Side-chain replacements in a nanobody directed at inositol monophosphatase

The starting design is a 117-residue nanobody that sits against a largely helical face of inositol monophosphatase from Actinomycetota. All structures and binding outcomes described here are computed, and experiments might show something different.

Target sequence: MAELTSVLKSSSSDEEILFALRQGAGIAQAVASTITDWSFSGAVSGQYRADLSVNDAVLGAFSGFGCGVLSEESGATGVVPTSPSELGEGLVIVVDPIDGSTNASRGIPWYATALCAVDQHGPRVAVVAQLCAPHVEYVAIRGKGAWRNGLALTAHSERPMAESVIGVSGPPPALRPWWQFRALGSAALDLCLVAEGALDGYLDCDTHGVWDYLASLLICQEAGVHIADAFGRDLCHFGHSERRTPVAARGKENLQALCDLRTASS

Starting design: EVQLVESGGGLVQPGGSLTLSCAASGFTFSRYPMAWYRQAPGKKRELVAFILTNGNGVYMDSVKGRFTISRDNAKNSVYLQMNSLRAEDTAVYYCAAILGYGADNSWGQGTLVTVSS

Residues are numbered sequentially along each chain, not by an antibody scheme. In the binder's first loop, CDR1, Ser30 hydrogen-bonds to target Glu3, while Arg31 and Tyr32 lean on target Phe19. Framework Leu47 meets target Ala30 and Thr34. In CDR2, Phe50 rests on target Ile27 and Ala57, and Leu52 on target Gly60 and Ala61. In CDR3, Ile98 covers target Gly26, the Gly102 backbone bonds to target Gln29, and Tyr101 reaches from that helix to the neighbouring strands.

The first mutant, Asp104Glu, makes for an essentially unchanged binder in the prediction. Neither acidic side chain keeps a steady hold on the target from this CDR3 position, so the extra methylene probably has nothing to act on. The starting design remains the incumbent, the best design so far and the parent of the next mutant.

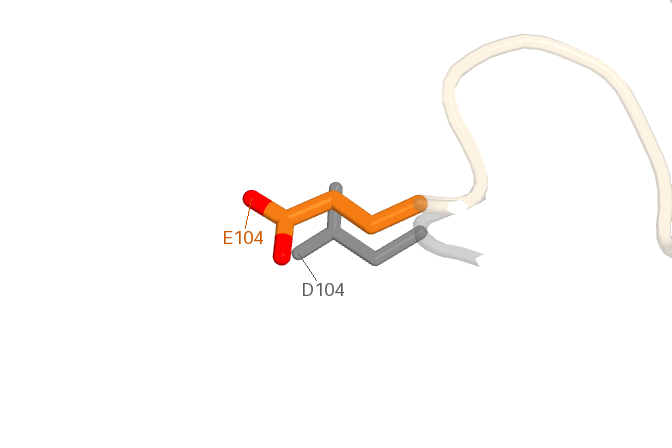
Asp104Glu, with the old side chain gray and the new one orange; target residues, blue in close-ups, are too distant to appear here. Here and below, any dashes link polar atoms that lie close in one sampled model; a bond that most other predictions lack is treated as absent in the text.

Arg31His with Gly102Glu is a large predicted loss for binding. His31 only grazes target Phe19, and Glu102 gives up glycine's backbone bond to target Gln29. Contacts also shift around CDR2 and Tyr101, which suggests a resettled binder, though neither replacement can be blamed alone. Both are dropped.

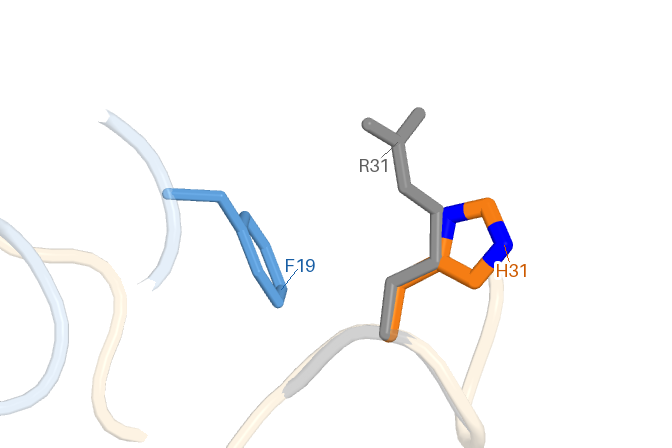
Arg31His beside target Phe19, with the old binder laid onto the new pose.

In the computational screen, Tyr101Ser is predicted to strengthen binding. Tyrosine spreads across seven target residues and bonds to the backbone of target Gln130, His135 and Val136. Serine keeps contact with target Ala25 and Glu137, hydrogen-bonds to the latter, and pairs its backbone with that of target Arg22. The Leu99 backbone gains a bond to target Gln23, while Gly102 loses its own to target Gln29. The new bonds may offset the lost packing, although the contacts alone do not establish why. This mutant becomes the incumbent.

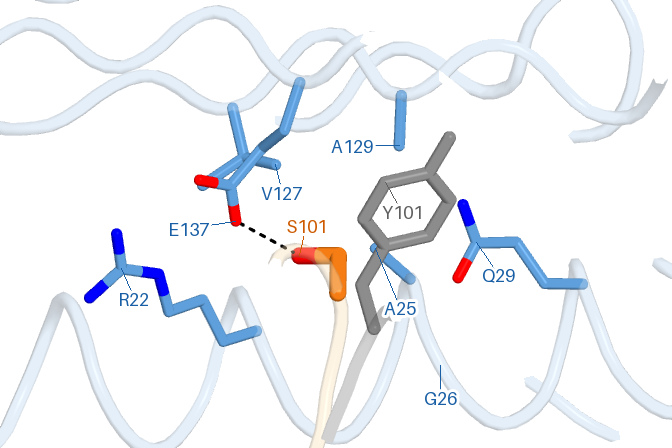
Tyr101Ser among target Arg22, Ala25, Gln29 and Glu137.

Against the target, Pro33Phe makes for a better binder in the model. Proline in CDR1 touches target Gln23 and Ile27, whereas phenylalanine extends from target Gln23 to Ala61 and Phe65. The ring plausibly helps by filling nonpolar space between two helices. Binder Phe50 also gains target Ala61, although the Leu99 bond disappears. Phe33 is carried forward with Ser101.

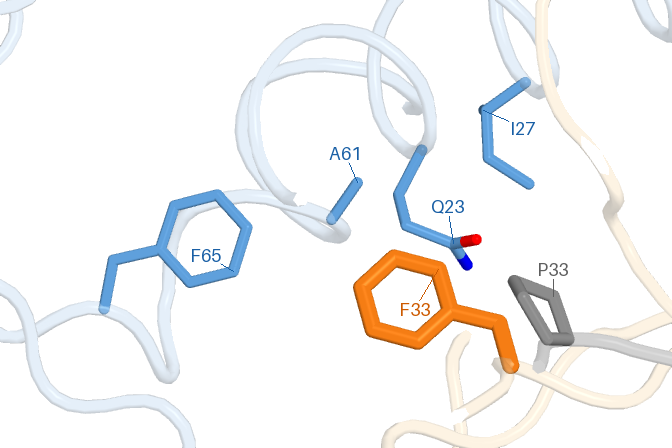
Pro33Phe with target Gln23, Ile27, Ala61 and Phe65.

Phe50Met is a large computed loss for binding. The incumbent's ring lies on target Ile27, Ala57 and Ala61, but the mutant cannot be placed reliably, so its contacts are unknown. A flexible chain may be a poor substitute for a flat ring on this surface. Phe50 stays.

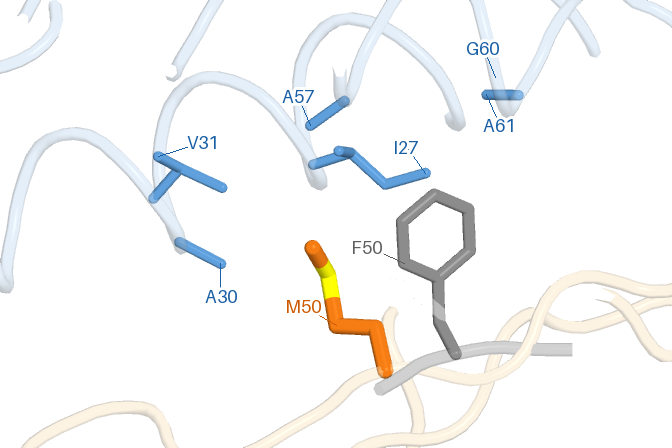
Phe50Met near target Ile27, Ala57, Gly60 and Ala61.

Ser30Ile with Phe50Lys is predicted to weaken binding greatly. Again no trustworthy pose emerges. Ser30 only brushes target Leu4 in the incumbent, so putting a charge on the nonpolar patch under Phe50 is the likelier cause, although the pair does not isolate it. Neither is kept.

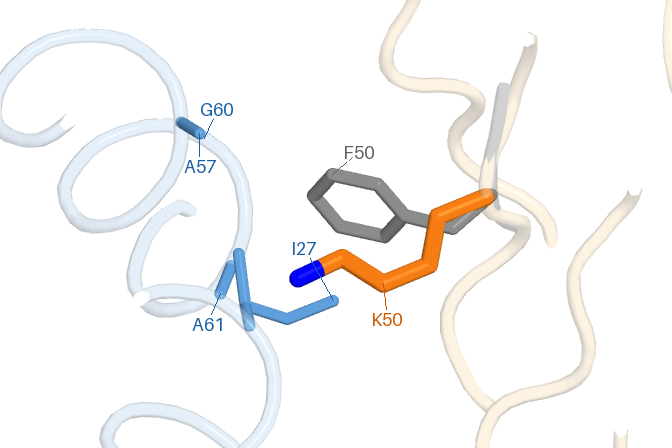
Phe50Lys laid onto the earlier design's pose, with target Ile27, Ala57, Gly60 and Ala61.

Phe33Trp with Ile98Leu makes for a worse predicted binder. Tryptophan keeps phenylalanine's partners and adds target Ala20, Gly24 and Ile27, along with a backbone bond to target Gln23. Leu98 still meets target Ile27 but loses isoleucine's contact with target Gly26 and its backbone bond to target Gln23. The two positions share partners, so crowding may outweigh the added contacts. The incumbent stands.

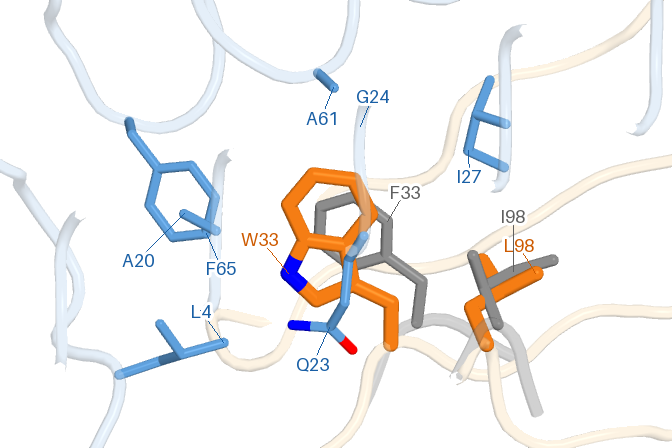
Phe33Trp and Ile98Leu around target Ala20, Gln23, Gly24, Ile27 and Phe65.

Leu52Gln with Ser101Tyr is a modelled gain for binding. Where leucine simply rests on target Ala61, glutamine hydrogen-bonds to the backbone of target Gly60 and Ala61, near a helix end where carbonyls are often available. The restored Tyr101 regains its broad footprint, bonding to the backbone of target Gln130 and Val136 while retaining the main-chain bond to target Arg22. Because serine was favored earlier, the value of tyrosine may depend on its surroundings, or Gln52 may supply the gain. Both join Phe33 in the new incumbent.

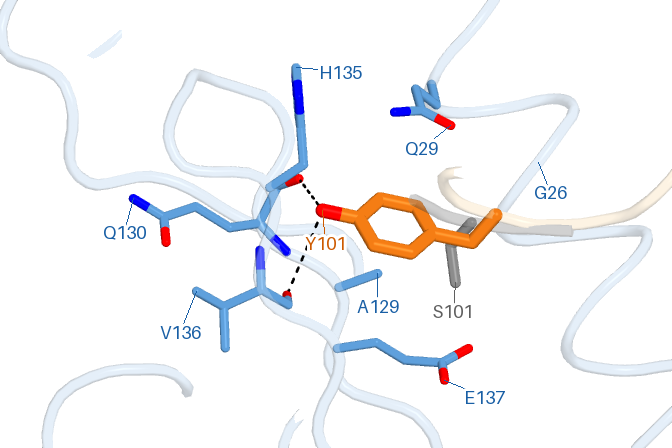
Ser101Tyr against target Gln29, Ala129, Gln130, His135, Val136 and Glu137.

Leu99Tyr is predicted to leave binding about the same. Leucine skims target Gln23 and tyrosine skims target Phe19, suggesting a peripheral side chain. Binder Gln52 gains a bond to target Ser63 as Ile98 loses its bond to target Gln23. Leu99 is retained.

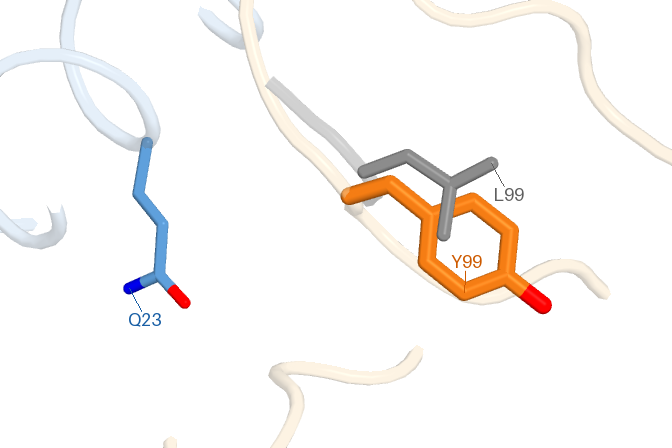
Leu99Tyr next to target Gln23.

Tyr32Arg with Gly102Pro makes for a poorer binder in the model. Arg32 abandons tyrosine's packing against target Phe19 and scarcely reaches target Gln23. Proline, which has no amide hydrogen and restricts the backbone, loses glycine's bond to target Gln29. The backbone bonds from Ile98 and Tyr101 to target Gln23 and Arg22 also go. Either replacement could be responsible, and both are discarded.

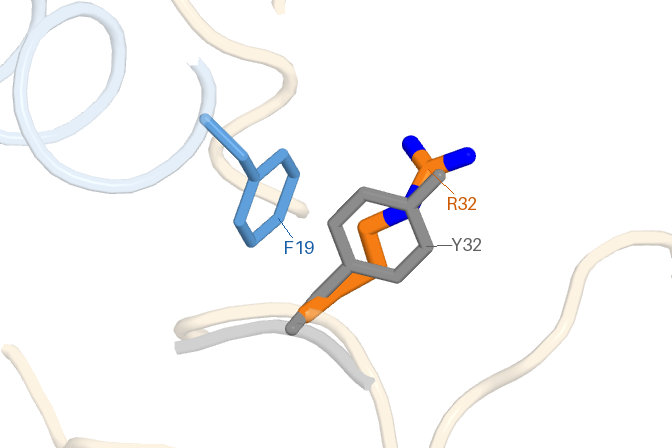
Tyr32Arg beside target Phe19.

Ile98Ser is a large predicted loss for binding. Serine preserves the backbone bond to target Gln23 but no longer covers target Ile27. The nonpolar side chain therefore appears to contribute something the bond cannot replace, and Ile98 stays.

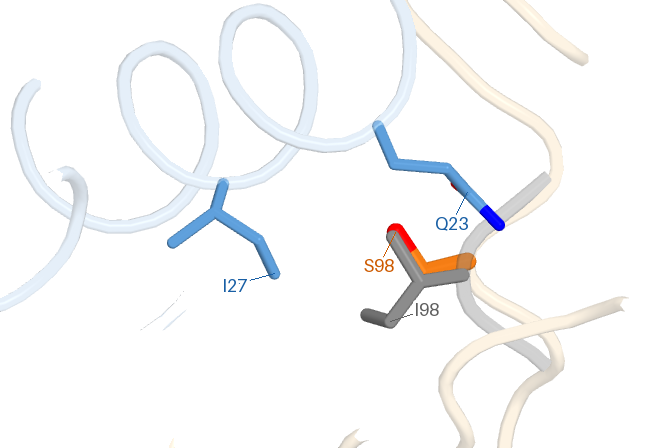
Ile98Ser with target Gln23 and Ile27.

In the screen, Phe33Asp is predicted to weaken binding sharply. The incumbent's ring contacts target Gln23, Ile27, Ala61 and Phe65, whereas aspartate has only a glancing contact with the first. A short, charged group probably leaves this mostly nonpolar space unfilled and is costly to remove from water. The replacement is rejected.

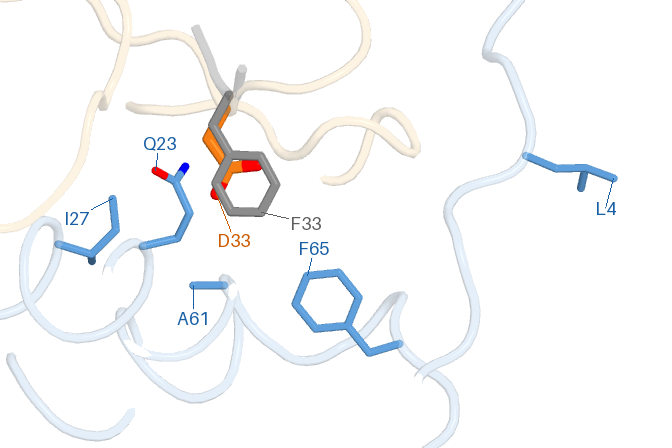
Phe33Asp among target Gln23, Ile27, Ala61 and Phe65.

Arg31Val with Phe50Tyr makes for a worse computed binder. Valine exchanges arginine's faint contacts with target Leu4 and Phe19 for packing against target Glu3. Tyr50 stays on target Ile27 and Ala61 and bonds to the backbone of target Ala57 and Ala61, but loses packing with target Ala57 and Gly60. Burying the hydroxyl may cost more than its bonds return, although Val31 could also contribute. The incumbent is unchanged.

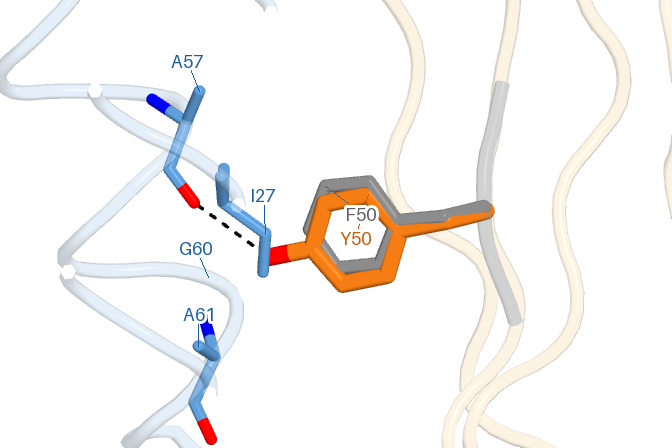
Phe50Tyr over target Ile27, Ala57, Gly60 and Ala61.

Gln52Leu with Ala103Asp is a heavy modelled loss for binding. Leucine touches target Ala61 but cannot make glutamine's hydrogen bonds. Asp103 brushes target Arg22, where alanine had no steady partner, and the CDR3 backbone bonds to target Arg22 and Gln23 vanish. The result fits a useful role for Gln52, but a disturbed CDR3 could equally explain it. Neither is adopted.

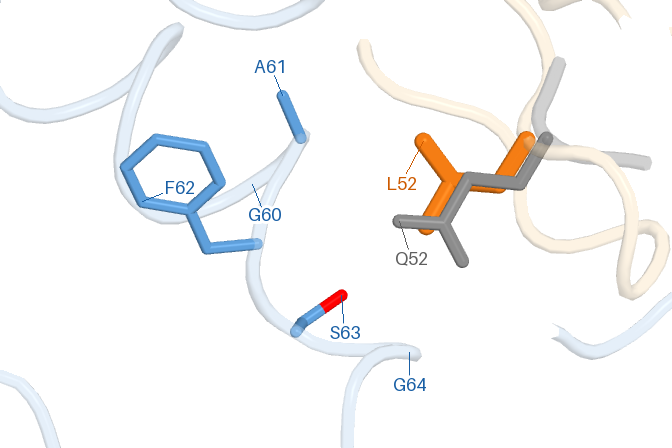
Gln52Leu alongside target Gly60, Ala61 and Ser63.

Phe33Leu with Tyr101Met is predicted to weaken binding. Leucine retains target Gln23 and Ala61, adding a backbone bond to the former, but misses target Ile27 and Phe65. Methionine keeps only target Gln29, Ala129 and His135, with none of tyrosine's hydrogen bonds. Both footprints shrink, so the cost may be shared, and both aromatic residues stay.

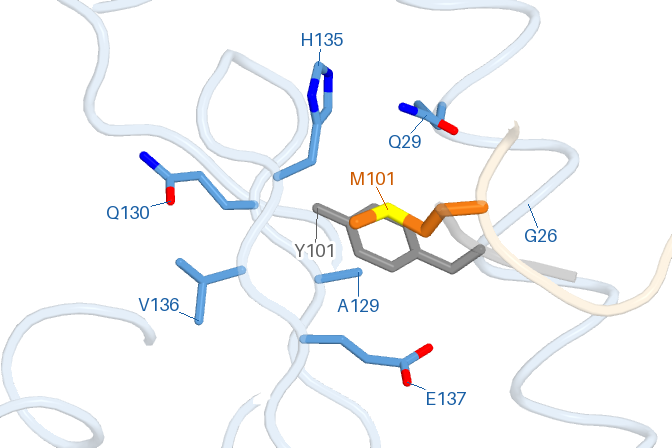
Tyr101Met near target Gln29, Ala129, Gln130 and His135.

Against the target, Gly102Phe makes for a worse binder in the prediction. The ring finds target Arg22, Glu137 and Asn149, but glycine's backbone bond to target Gln29 is lost, as is that of Tyr101 to target Arg22. Glycine may permit a loop shape worth more than the added packing, and it is kept.

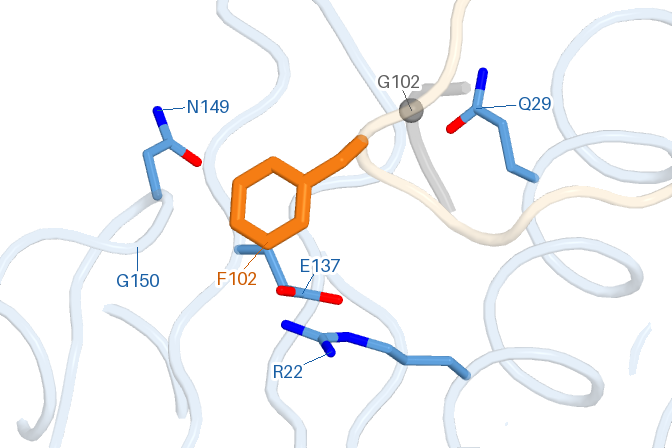
Gly102Phe with target Arg22, Gln29, Glu137 and Asn149.

Tyr101Arg is a computed loss for binding. Arginine makes only marginal contact with target Glu137, despite their opposite charges, and surrenders tyrosine's packing and hydrogen bonds. It seems to reproduce neither the broad fit of tyrosine nor the compact bonding of serine. The incumbent holds.

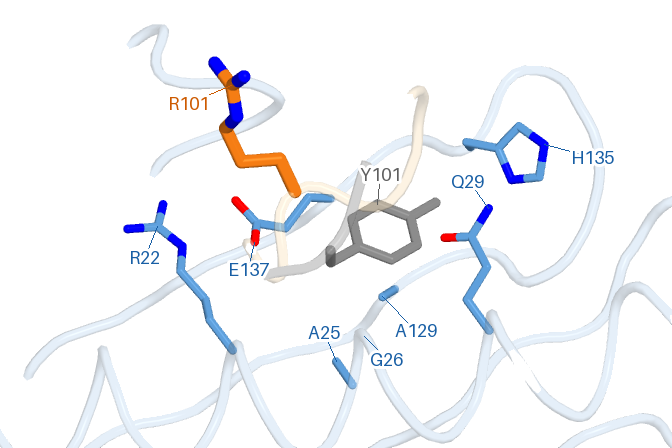
Tyr101Arg among target Arg22, Gln29, His135 and Glu137.

The best design overall is thus the incumbent formed by Leu52Gln with Ser101Tyr. Since position 101 returns to tyrosine, it differs from the start only by Pro33Phe and Leu52Gln. It is predicted to bind far better than the starting design, and its interface is modelled with confidence.

Final design: EVQLVESGGGLVQPGGSLTLSCAASGFTFSRYFMAWYRQAPGKKRELVAFIQTNGNGVYMDSVKGRFTISRDNAKNSVYLQMNSLRAEDTAVYYCAAILGYGADNSWGQGTLVTVSS

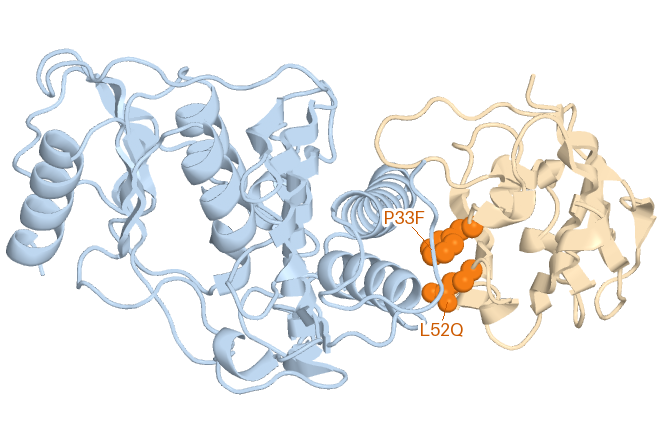
The final complex, with the target pale blue, the binder pale orange, and the side chains from Pro33Phe and Leu52Gln as orange spheres.

The predictions favor a nonpolar core of binder Phe33, Phe50 and Ile98 gathered around target Ile27, with both rings also reaching target Ala61. Beside this core they favor glutamine at 52, bonding to the target's backbone, although that evidence comes only from paired replacements. In CDR3 they favor glycine at 102 and a residue at 101 that both packs and hydrogen-bonds: tyrosine in the final setting, though serine does better in the starting one. Tyr32 on target Phe19 and framework Lys44 and Glu46 on target Ser33 and Thr34 line the rim.

The predictions disfavor charged or small polar groups in the core, methionine at 50, arginine at 101 and bulk at 102. Mutants carrying Trp33 or Tyr50, each with a second replacement, also fare worse despite new interactions, which suggests that this target rewards a close fit more than added contact.